# Substitutions in a nanobody against a carbohydrate-binding domain protein

The target is a carbohydrate-binding domain-containing protein from an Oscillospiraceae bacterium.

Target sequence: MNITTTSLYNLTSAEVEFSACEDTVKIKVPDHDEGFGIIVKNNATTDGTVIIKGGNSVLAMGDMAVDVKKGSETLINLKDTGRFKNVHGEDAGYIVLNISGVTSSSIELFAFGL

Starting nanobody, numbered sequentially along the chain: EVQLVESGGGLVEAGGSLRLSCVASGLTSSVLAMAWFRQVPGQEREFVSHIFWSDGSTYYADSVKGRFTISRDNAKNAMYLQMNELKPDDTAVYYCAALQYRRDGGEITKLEWFWGQGTQVTVSS

Computed backbone of the complex, before any changes:
């Protein structure tokens, strides 16, 4: 599934509208450097893992696994988006997330840029 | 409620330095980031720098990279902007800002910026 980011630049506020995940989530990011965050809501009764896939640029440093506690929200700071951003292939311009350890639809997310 | 008070602005010659301070009250675990923005009258507000509140990660606009440094002091609930090698183009009102999330019925429903009053920085040529 593909998700866009909500820009907070020059805004007073933004409504948070969570999107339920599939096993793989692709988040479109801007081409230039920005602050970037993801709020992850785990609605499951068990802990899960969000894996931010390493990108395919020269800045890539491999995957990052983030534990997401049951019944809670987790803020993921992706300030260093070049590490995760794809620059080649079908996923160019996207950051790819994999959901594991829980049913993926139990994970909701909201992506925003500063 | 978050309240932000800026200080440290003033008149400085090109090539000089200033240090802006932002003292915050009412900071809670709902604060995601703090930032500096600047605005010249008649122009849109420009992002300068932000610091992620939980881990201290920083980001800078290209126009200020290498010259400006954002920092925080958790003990004083303060954020700073060290401005070096100032140029006339840096003349603006500088605003401290905080990004918070809000809950309604236990759910995060809104992200919201809170703004200080601003402090004038004027760089003479």
């Amino acid at each position: 599934m593909n998700i866009t980011t909500t820009s907070l630049y020059n805004l007073t506020s933004a409504e948070v509208e969570f999107s339920a995940c599939e096993d793989t989530v692709k988040i479109k990011v801007p081409d230039h450097d920005e602050g970037f965050g993801i709020i992850v809501k785990n609605n499951a009764t068990t802990d899960g893992t969000v894996i931010i896939k390493g990108g395919n640029s020269v800045l890539a440093m491999g995957d990052m696994a983030v534990d997401v506690k049951k019944g809670s929200e987790t803020l993921i700071n992706l300030k260093d988006t070049g590490r995760f951003k794809n620059v080649h292939g079908e996923d160019a311009g996207y950051i790819v997330l994999n959901i594991s350890g829980v049913t993926s639809s139990s994970i909701e997310l909201f992506a925003f840029g500063l | 409620e978050v309240q932000l008070v800026e200080s440290g602005g003033g008149l400085v010659e090109a090539g000089g330095s200033l240090r802006l301070s932002c003292v915050a009250s009412g900071l809670t675990s709902s604060v995601l980031a703090m930032a500096w923005f600047r605005q010249v009258p008649g122009q849109e507000r420009e992002f300068v720098s932000h610091i992620f509140w939980s881990d201290g990660s920083t980001y800078y606009a290209d126009s200020v990279k290498g010259r400006f440094t954002i920092s925080r002091d958790n003990a004083k609930n303060a954020m700073y902007l060290q401005m070096n090698e100032l140029k006339p183009d840096d003349t603006a009102v500088y605003y401290c800002a905080a990004l918070q999330y809000r809950r309604d019925g236990g759910e995060i429903t809104k992200l919201e910026w809170f703004w200080g009053q601003g402090t004038q920085v004027t760089v003479s040529s």

All structures and outcomes here are computed predictions, not experimental measurements.

## 1. Phe52Trp

In the binder's CDR2, Phe52 rests against target Leu75 and Asn77. The binder with Phe52Trp should bind more tightly than the starting design and becomes the baseline. Trp52 keeps both contacts, hydrogen-bonds to target Asn77 and reaches Gly37, Phe112 and Leu114. Its larger ring probably buries more of this nonpolar patch.

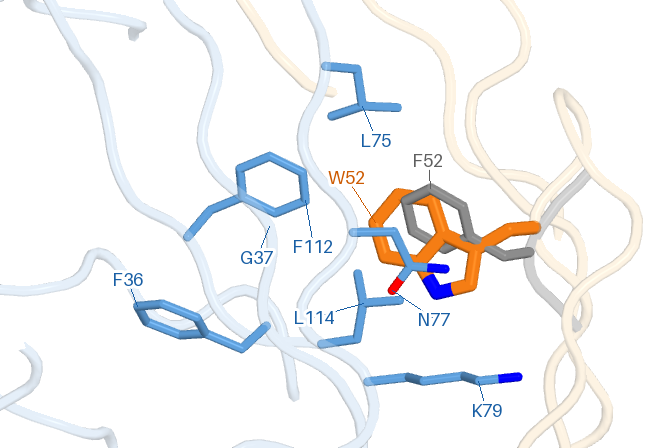
Phe52Trp near target Gly37, Leu75, Asn77, Phe112 and Leu114, with the old side chain gray, the new one orange and target residues blue. Only one of the repeated predictions is pictured each time, with dashes for its possible hydrogen bonds; a bond that most other predictions lack is treated as absent in the text.

## 2. Ala33Val+Ser57Asp

Ala33 in CDR1 grazes target Leu114, and Ser57 in CDR2 touches target Lys79. The pair boosts predicted affinity and is carried forward. Val33 sits firmly against Leu114, while Asp57 forms a salt bridge with Lys79 and replaces Trp52 as the hydrogen-bond partner of target Asn77. Added packing and charge pairing could each contribute.

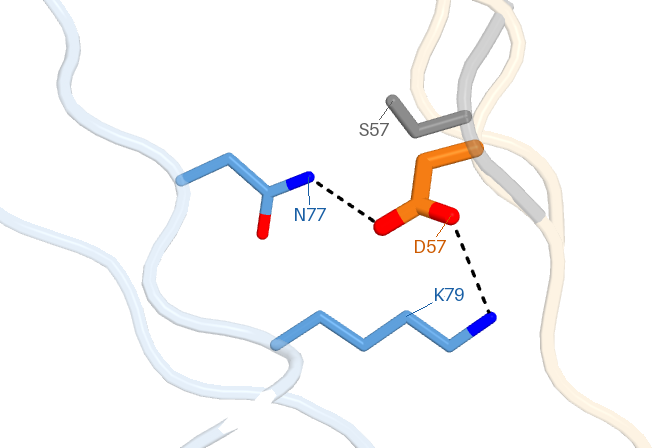
Ser57Asp beside target Asn77 and Lys79.

## 3. Leu32Tyr+Glu107Thr

Leu32 in CDR1 contacts target Leu75, and Glu107 in CDR3 forms a salt bridge with target Lys41. Predicted affinity rises, and both substitutions join the baseline. Tyr32 spans target Leu75 and Ile39, while Thr107 hydrogen-bonds to Lys41. Wider nonpolar coverage may help, although neither substitution is tested alone.

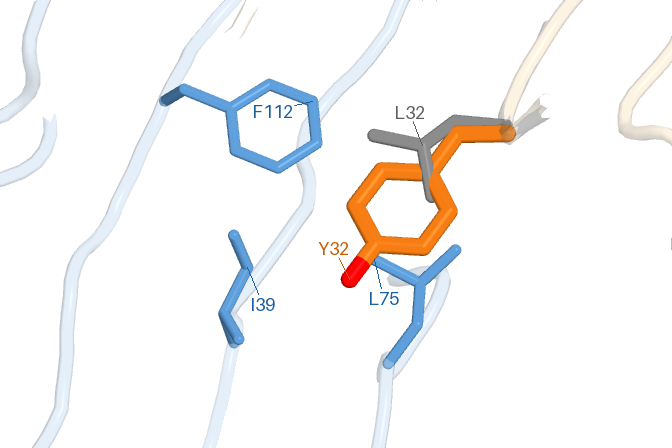
Leu32Tyr near target Ile39, Leu75 and Phe112.

## 4. Asp57Ser+Glu112Asp

Asp57 hydrogen-bonds to target Asn77 and touches Lys79, while the binder's Glu112 in CDR3 brushes target Ser13. The modelled variant binds about as favorably as the baseline, which is retained. Ser57 preserves both contacts, and Asp112 hydrogen-bonds to Ser13. Binder Asp55 now pairs with Lys79, possibly making a charge at 57 unnecessary.

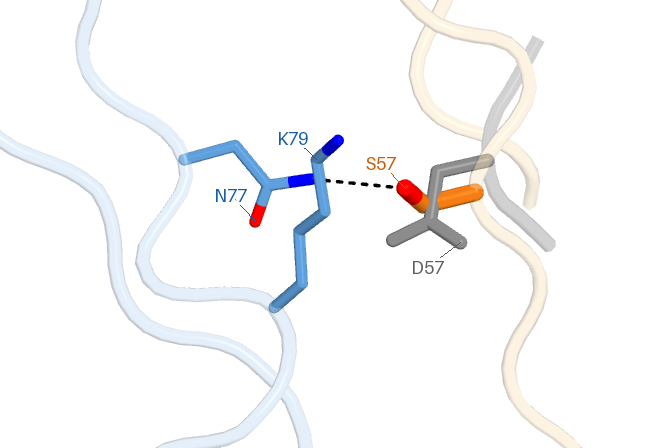
Asp57Ser beside target Asn77 and Lys79.

## 5. Tyr32Trp+Thr107Val

Tyr32 covers target Ile39 and Leu75, and Thr107 hydrogen-bonds to target Lys41. With both substitutions, the binder is predicted to underperform the baseline. Trp32 adds contact with target Phe112, but Val107 has no hydroxyl and only skims target Phe18 and Lys41. The lost hydrogen bond may outweigh the extra packing.

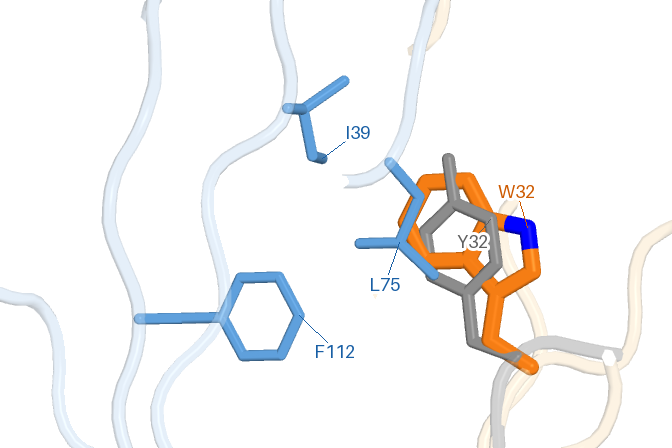
Tyr32Trp near target Ile39, Leu75 and Phe112.

## 6. Trp52Ser+Arg103Gln

Trp52 lies against target Phe36, Leu75, Asn77, Phe112 and Leu114, and Arg103 in CDR3 forms a salt bridge with target Glu73. This candidate should bind far less tightly than the baseline. Ser52 hardly reaches Asn77, and Gln103 hardly reaches Glu73. Losing both a broad packing surface and a charge pair probably explains the drop.

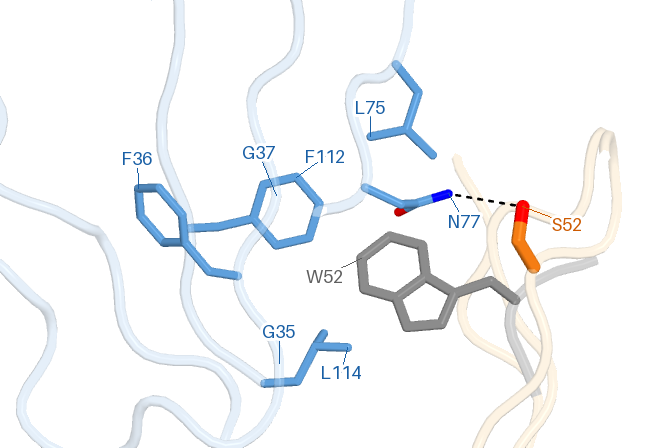
Trp52Ser near target Phe36, Leu75, Asn77, Phe112 and Leu114.

## 7. Tyr32Phe+Thr109Val

Tyr32 contacts target Ile39 and Leu75, while Thr109 in CDR3 makes a backbone hydrogen bond with target Val16. The pair compromises predicted affinity. Val109 preserves that bond, but Phe32 trades Ile39 for target Phe112. Framework residues Phe37 and Arg45 also lose contacts at target Asn10, so a subtle shift in fit may be responsible.

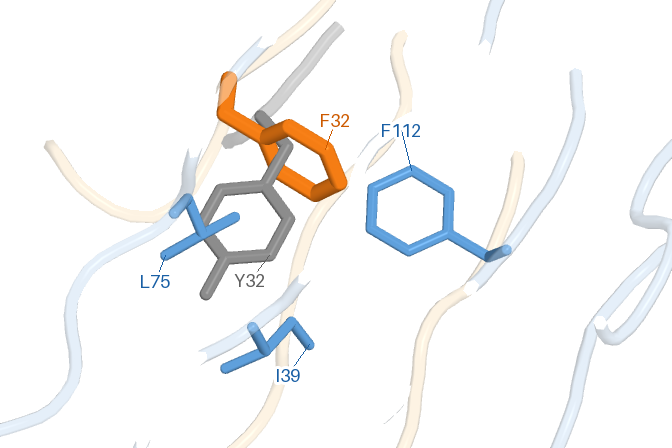
Tyr32Phe near target Ile39, Leu75 and Phe112.

## 8. Thr109Ile+Leu111Pro

Thr109 and Leu111 in CDR3 make backbone hydrogen bonds with target Val16 and Ala14, respectively. The Leu111 side chain nestles among target Leu8, Val16, Ile39, Phe110 and Phe112. Predicted affinity falls sharply, and no reliable binding arrangement emerges. Proline is the likelier cause, since it lacks a backbone NH and leucine's reach.

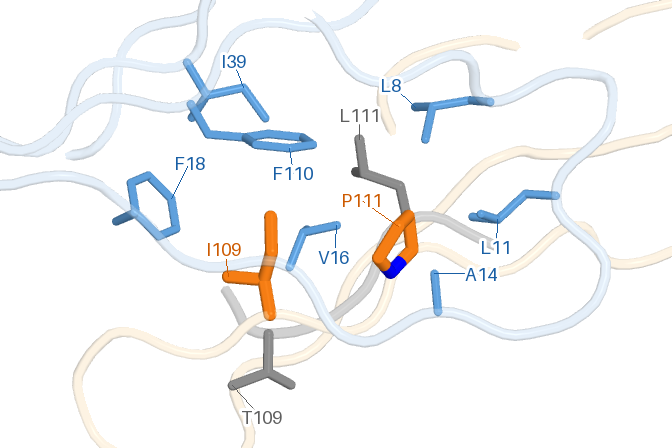
Thr109Ile+Leu111Pro near target Leu8, Ala14, Val16, Ile39 and Phe110.

## 9. Tyr59Phe+Leu99Ser

Tyr59 in CDR2 touches target Glu34, and Leu99 in CDR3 meets target Leu8. The modelled variant binds much less favorably than the baseline. Phe59 keeps Glu34 and adds target Lys79, whereas Ser99 makes no lasting contact. The missing leucine-to-leucine packing is the more plausible cause.

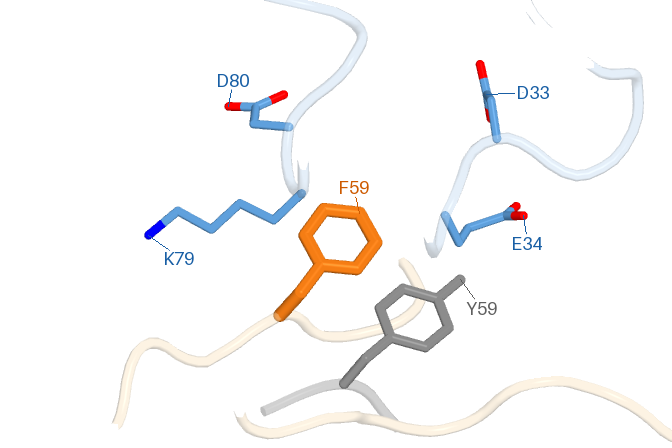
Tyr59Phe near target Glu34 and Lys79.

## 10. Trp52Tyr+Lys110Ile

Trp52 covers the patch around target Leu75, while Lys110 in CDR3 only skirts target Ala14, Glu15 and Val16. The candidate is predicted to fall well short of the baseline. Ile110 remains peripheral. Tyr52 hydrogen-bonds to target Glu34 and the Gly35 backbone but leaves Phe36, Leu75, Phe112 and Leu114. These polar contacts apparently cannot replace the nonpolar ones.

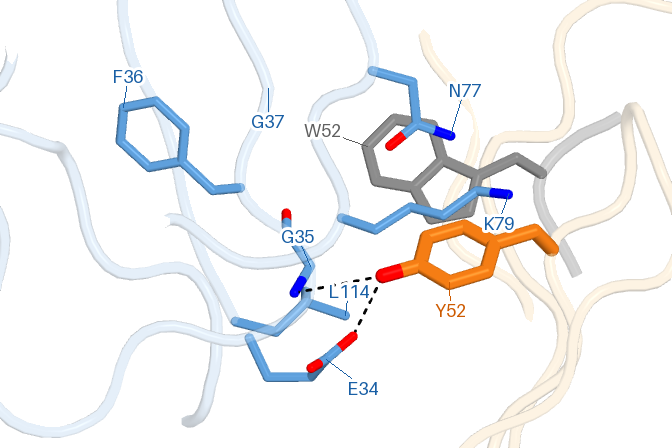
Trp52Tyr near target Glu34, Gly35, Asn77 and Lys79.

## 11. Trp52Phe+Leu99Val

Trp52 reaches target Leu75, Phe112 and Leu114, and Leu99 touches target Leu8. The binder with both substitutions should bind far more weakly than the baseline. Phe52 shifts to target Gly35, Asn77 and Lys79, and Val99 has no consistent partner. Both replacements are hydrophobic but smaller, suggesting that reach matters too.

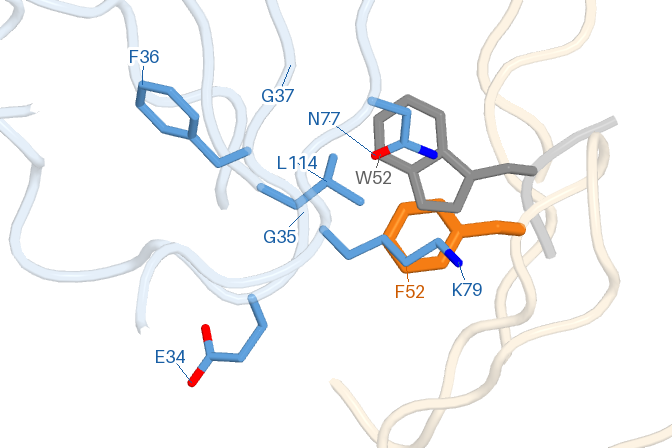
Trp52Phe near target Gly35, Asn77 and Lys79.

## 12. Trp52Gln

Here only Trp52 changes, the residue covering target Phe36, Leu75, Asn77, Phe112 and Leu114. The substitution reduces predicted affinity. Gln52 makes only glancing contact with Asn77, and binder Asp55 and Asp57 lose their hydrogen bonds to it. Tryptophan thus appears both to supply packing and to support neighboring CDR2 contacts.

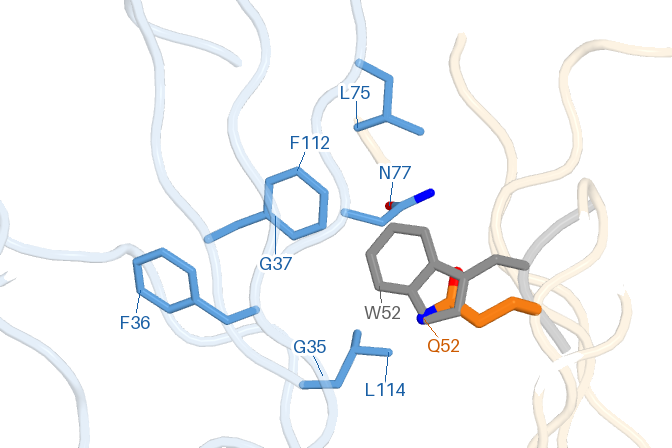
Trp52Gln near target Phe36, Leu75, Asn77, Phe112 and Leu114.

## 13. Asp57Phe+Tyr59Phe

Asp57 contacts target Asn77 and Lys79, and Tyr59 lies against target Glu34. Predicted affinity stays about level, and the baseline stands. Phe57 gives up the Asn77 hydrogen bond but still touches Lys79, while Phe59 keeps Glu34. Both positions seem permissive, which further implicates Leu99Ser in candidate 9.

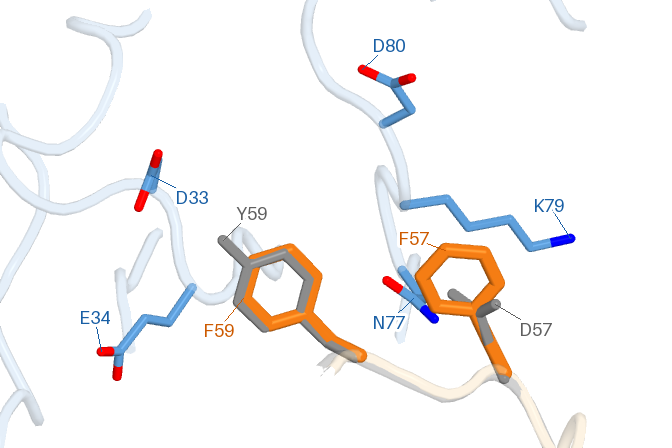
Asp57Phe+Tyr59Phe near target Glu34, Asn77 and Lys79.

## 14. Tyr32Asn+Trp113Phe

Tyr32 spans target Ile39 and Leu75. Trp113 in CDR3 lies along target Leu11 and Thr12 and hydrogen-bonds with Leu8, Thr12 and Ser13. The modelled variant binds far less favorably than the baseline. Asn32 retains only Leu75, while Phe113 touches Leu8 and Leu11 without those hydrogen bonds. The missing indole NH and the reduced coverage at 32 may both matter.

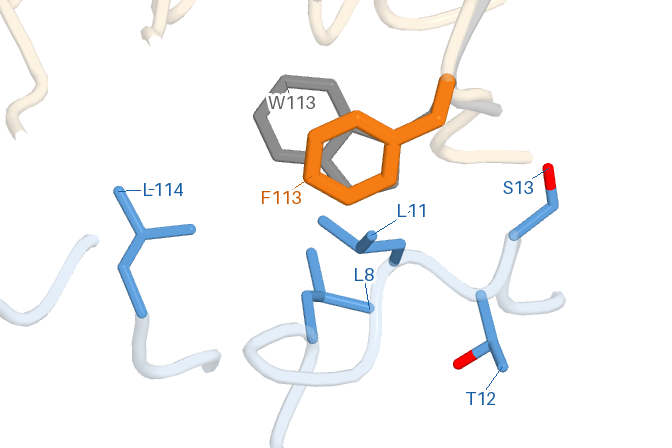
Trp113Phe beside target Leu8, Leu11, Thr12 and Ser13.

## 15. Tyr59Arg+Thr109Tyr

Tyr59 touches target Glu34, and Thr109 pairs with the backbone of target Val16. The candidate is predicted to roughly match the baseline and is not adopted. Arg59 hydrogen-bonds to the backbones of target Asp33 and Lys79. Tyr109 keeps the Val16 bond, suggesting that this position works mainly through its backbone.

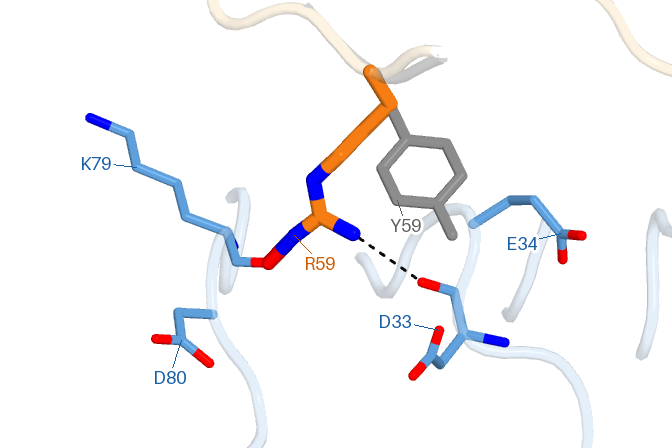
Tyr59Arg near target Asp33, Glu34 and Lys79.

## 16. Leu99Glu+Thr109Ser

Leu99 rests on target Leu8, and Thr109 hydrogen-bonds to target Val16. This candidate should bind much more weakly than the baseline, and its placement on the target is uncertain. Since position 109 appears tolerant, the likelier cause is the charge of Glu99 at a nonpolar site.

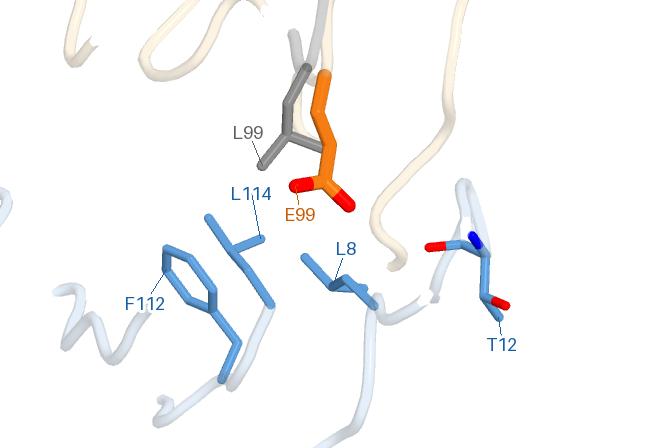
Leu99Glu, with the variant laid onto the earlier design's pose, near target Leu8, Thr12, Phe112 and Leu114.

## Best design and target preferences

Candidate 3 is the best overall, carrying Leu32Tyr+Ala33Val+Phe52Trp+Ser57Asp+Glu107Thr. It is predicted to bind far better than the starting design, through a confidently modelled interface.

Final sequence: EVQLVESGGGLVEAGGSLRLSCVASGLTSSVYVMAWFRQVPGQEREFVSHIWWSDGDTYYADSVKGRFTISRDNAKNAMYLQMNELKPDDTAVYYCAALQYRRDGGTITKLEWFWGQGTQVTVSS

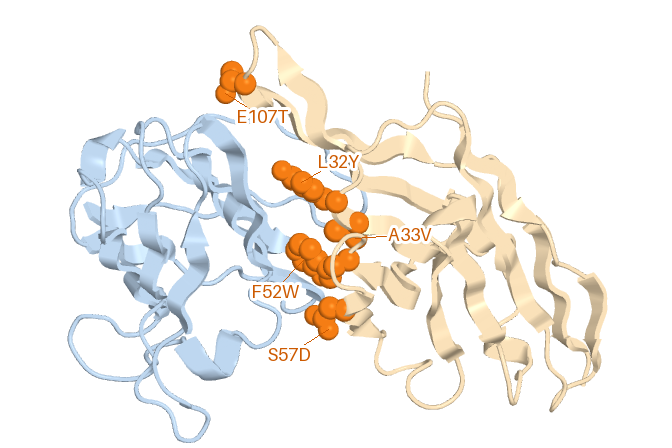
The final complex, with the target pale blue, the binder pale orange and side chains that differ from the start as orange spheres.

The predictions favor large nonpolar side chains over the target's hydrophobic strands. The clearest case is binder Trp52 against target Leu75, Phe112 and Leu114. Paired substitutions also support Tyr32 over target Ile39 and Leu75, Val33 against Leu114, Leu99 against Leu8, and Leu111 among Leu8, Val16 and Phe110.

Among polar contacts, they favor CDR3 backbone pairing with target Ala14 and Val16, Trp113 along the target's Leu8 to Ser13 loop, Arg103 opposite target Glu73, and a hydrogen-bonding Thr107 beside target Lys41. Binder positions 57, 59 and 109 appear to accept varied side chains.

The predictions argue against smaller residues at binder positions 52 and 113, shorter or charged residues at 99, and proline at 111. Only position 52 is tested in isolation, so the other preferences are less certain.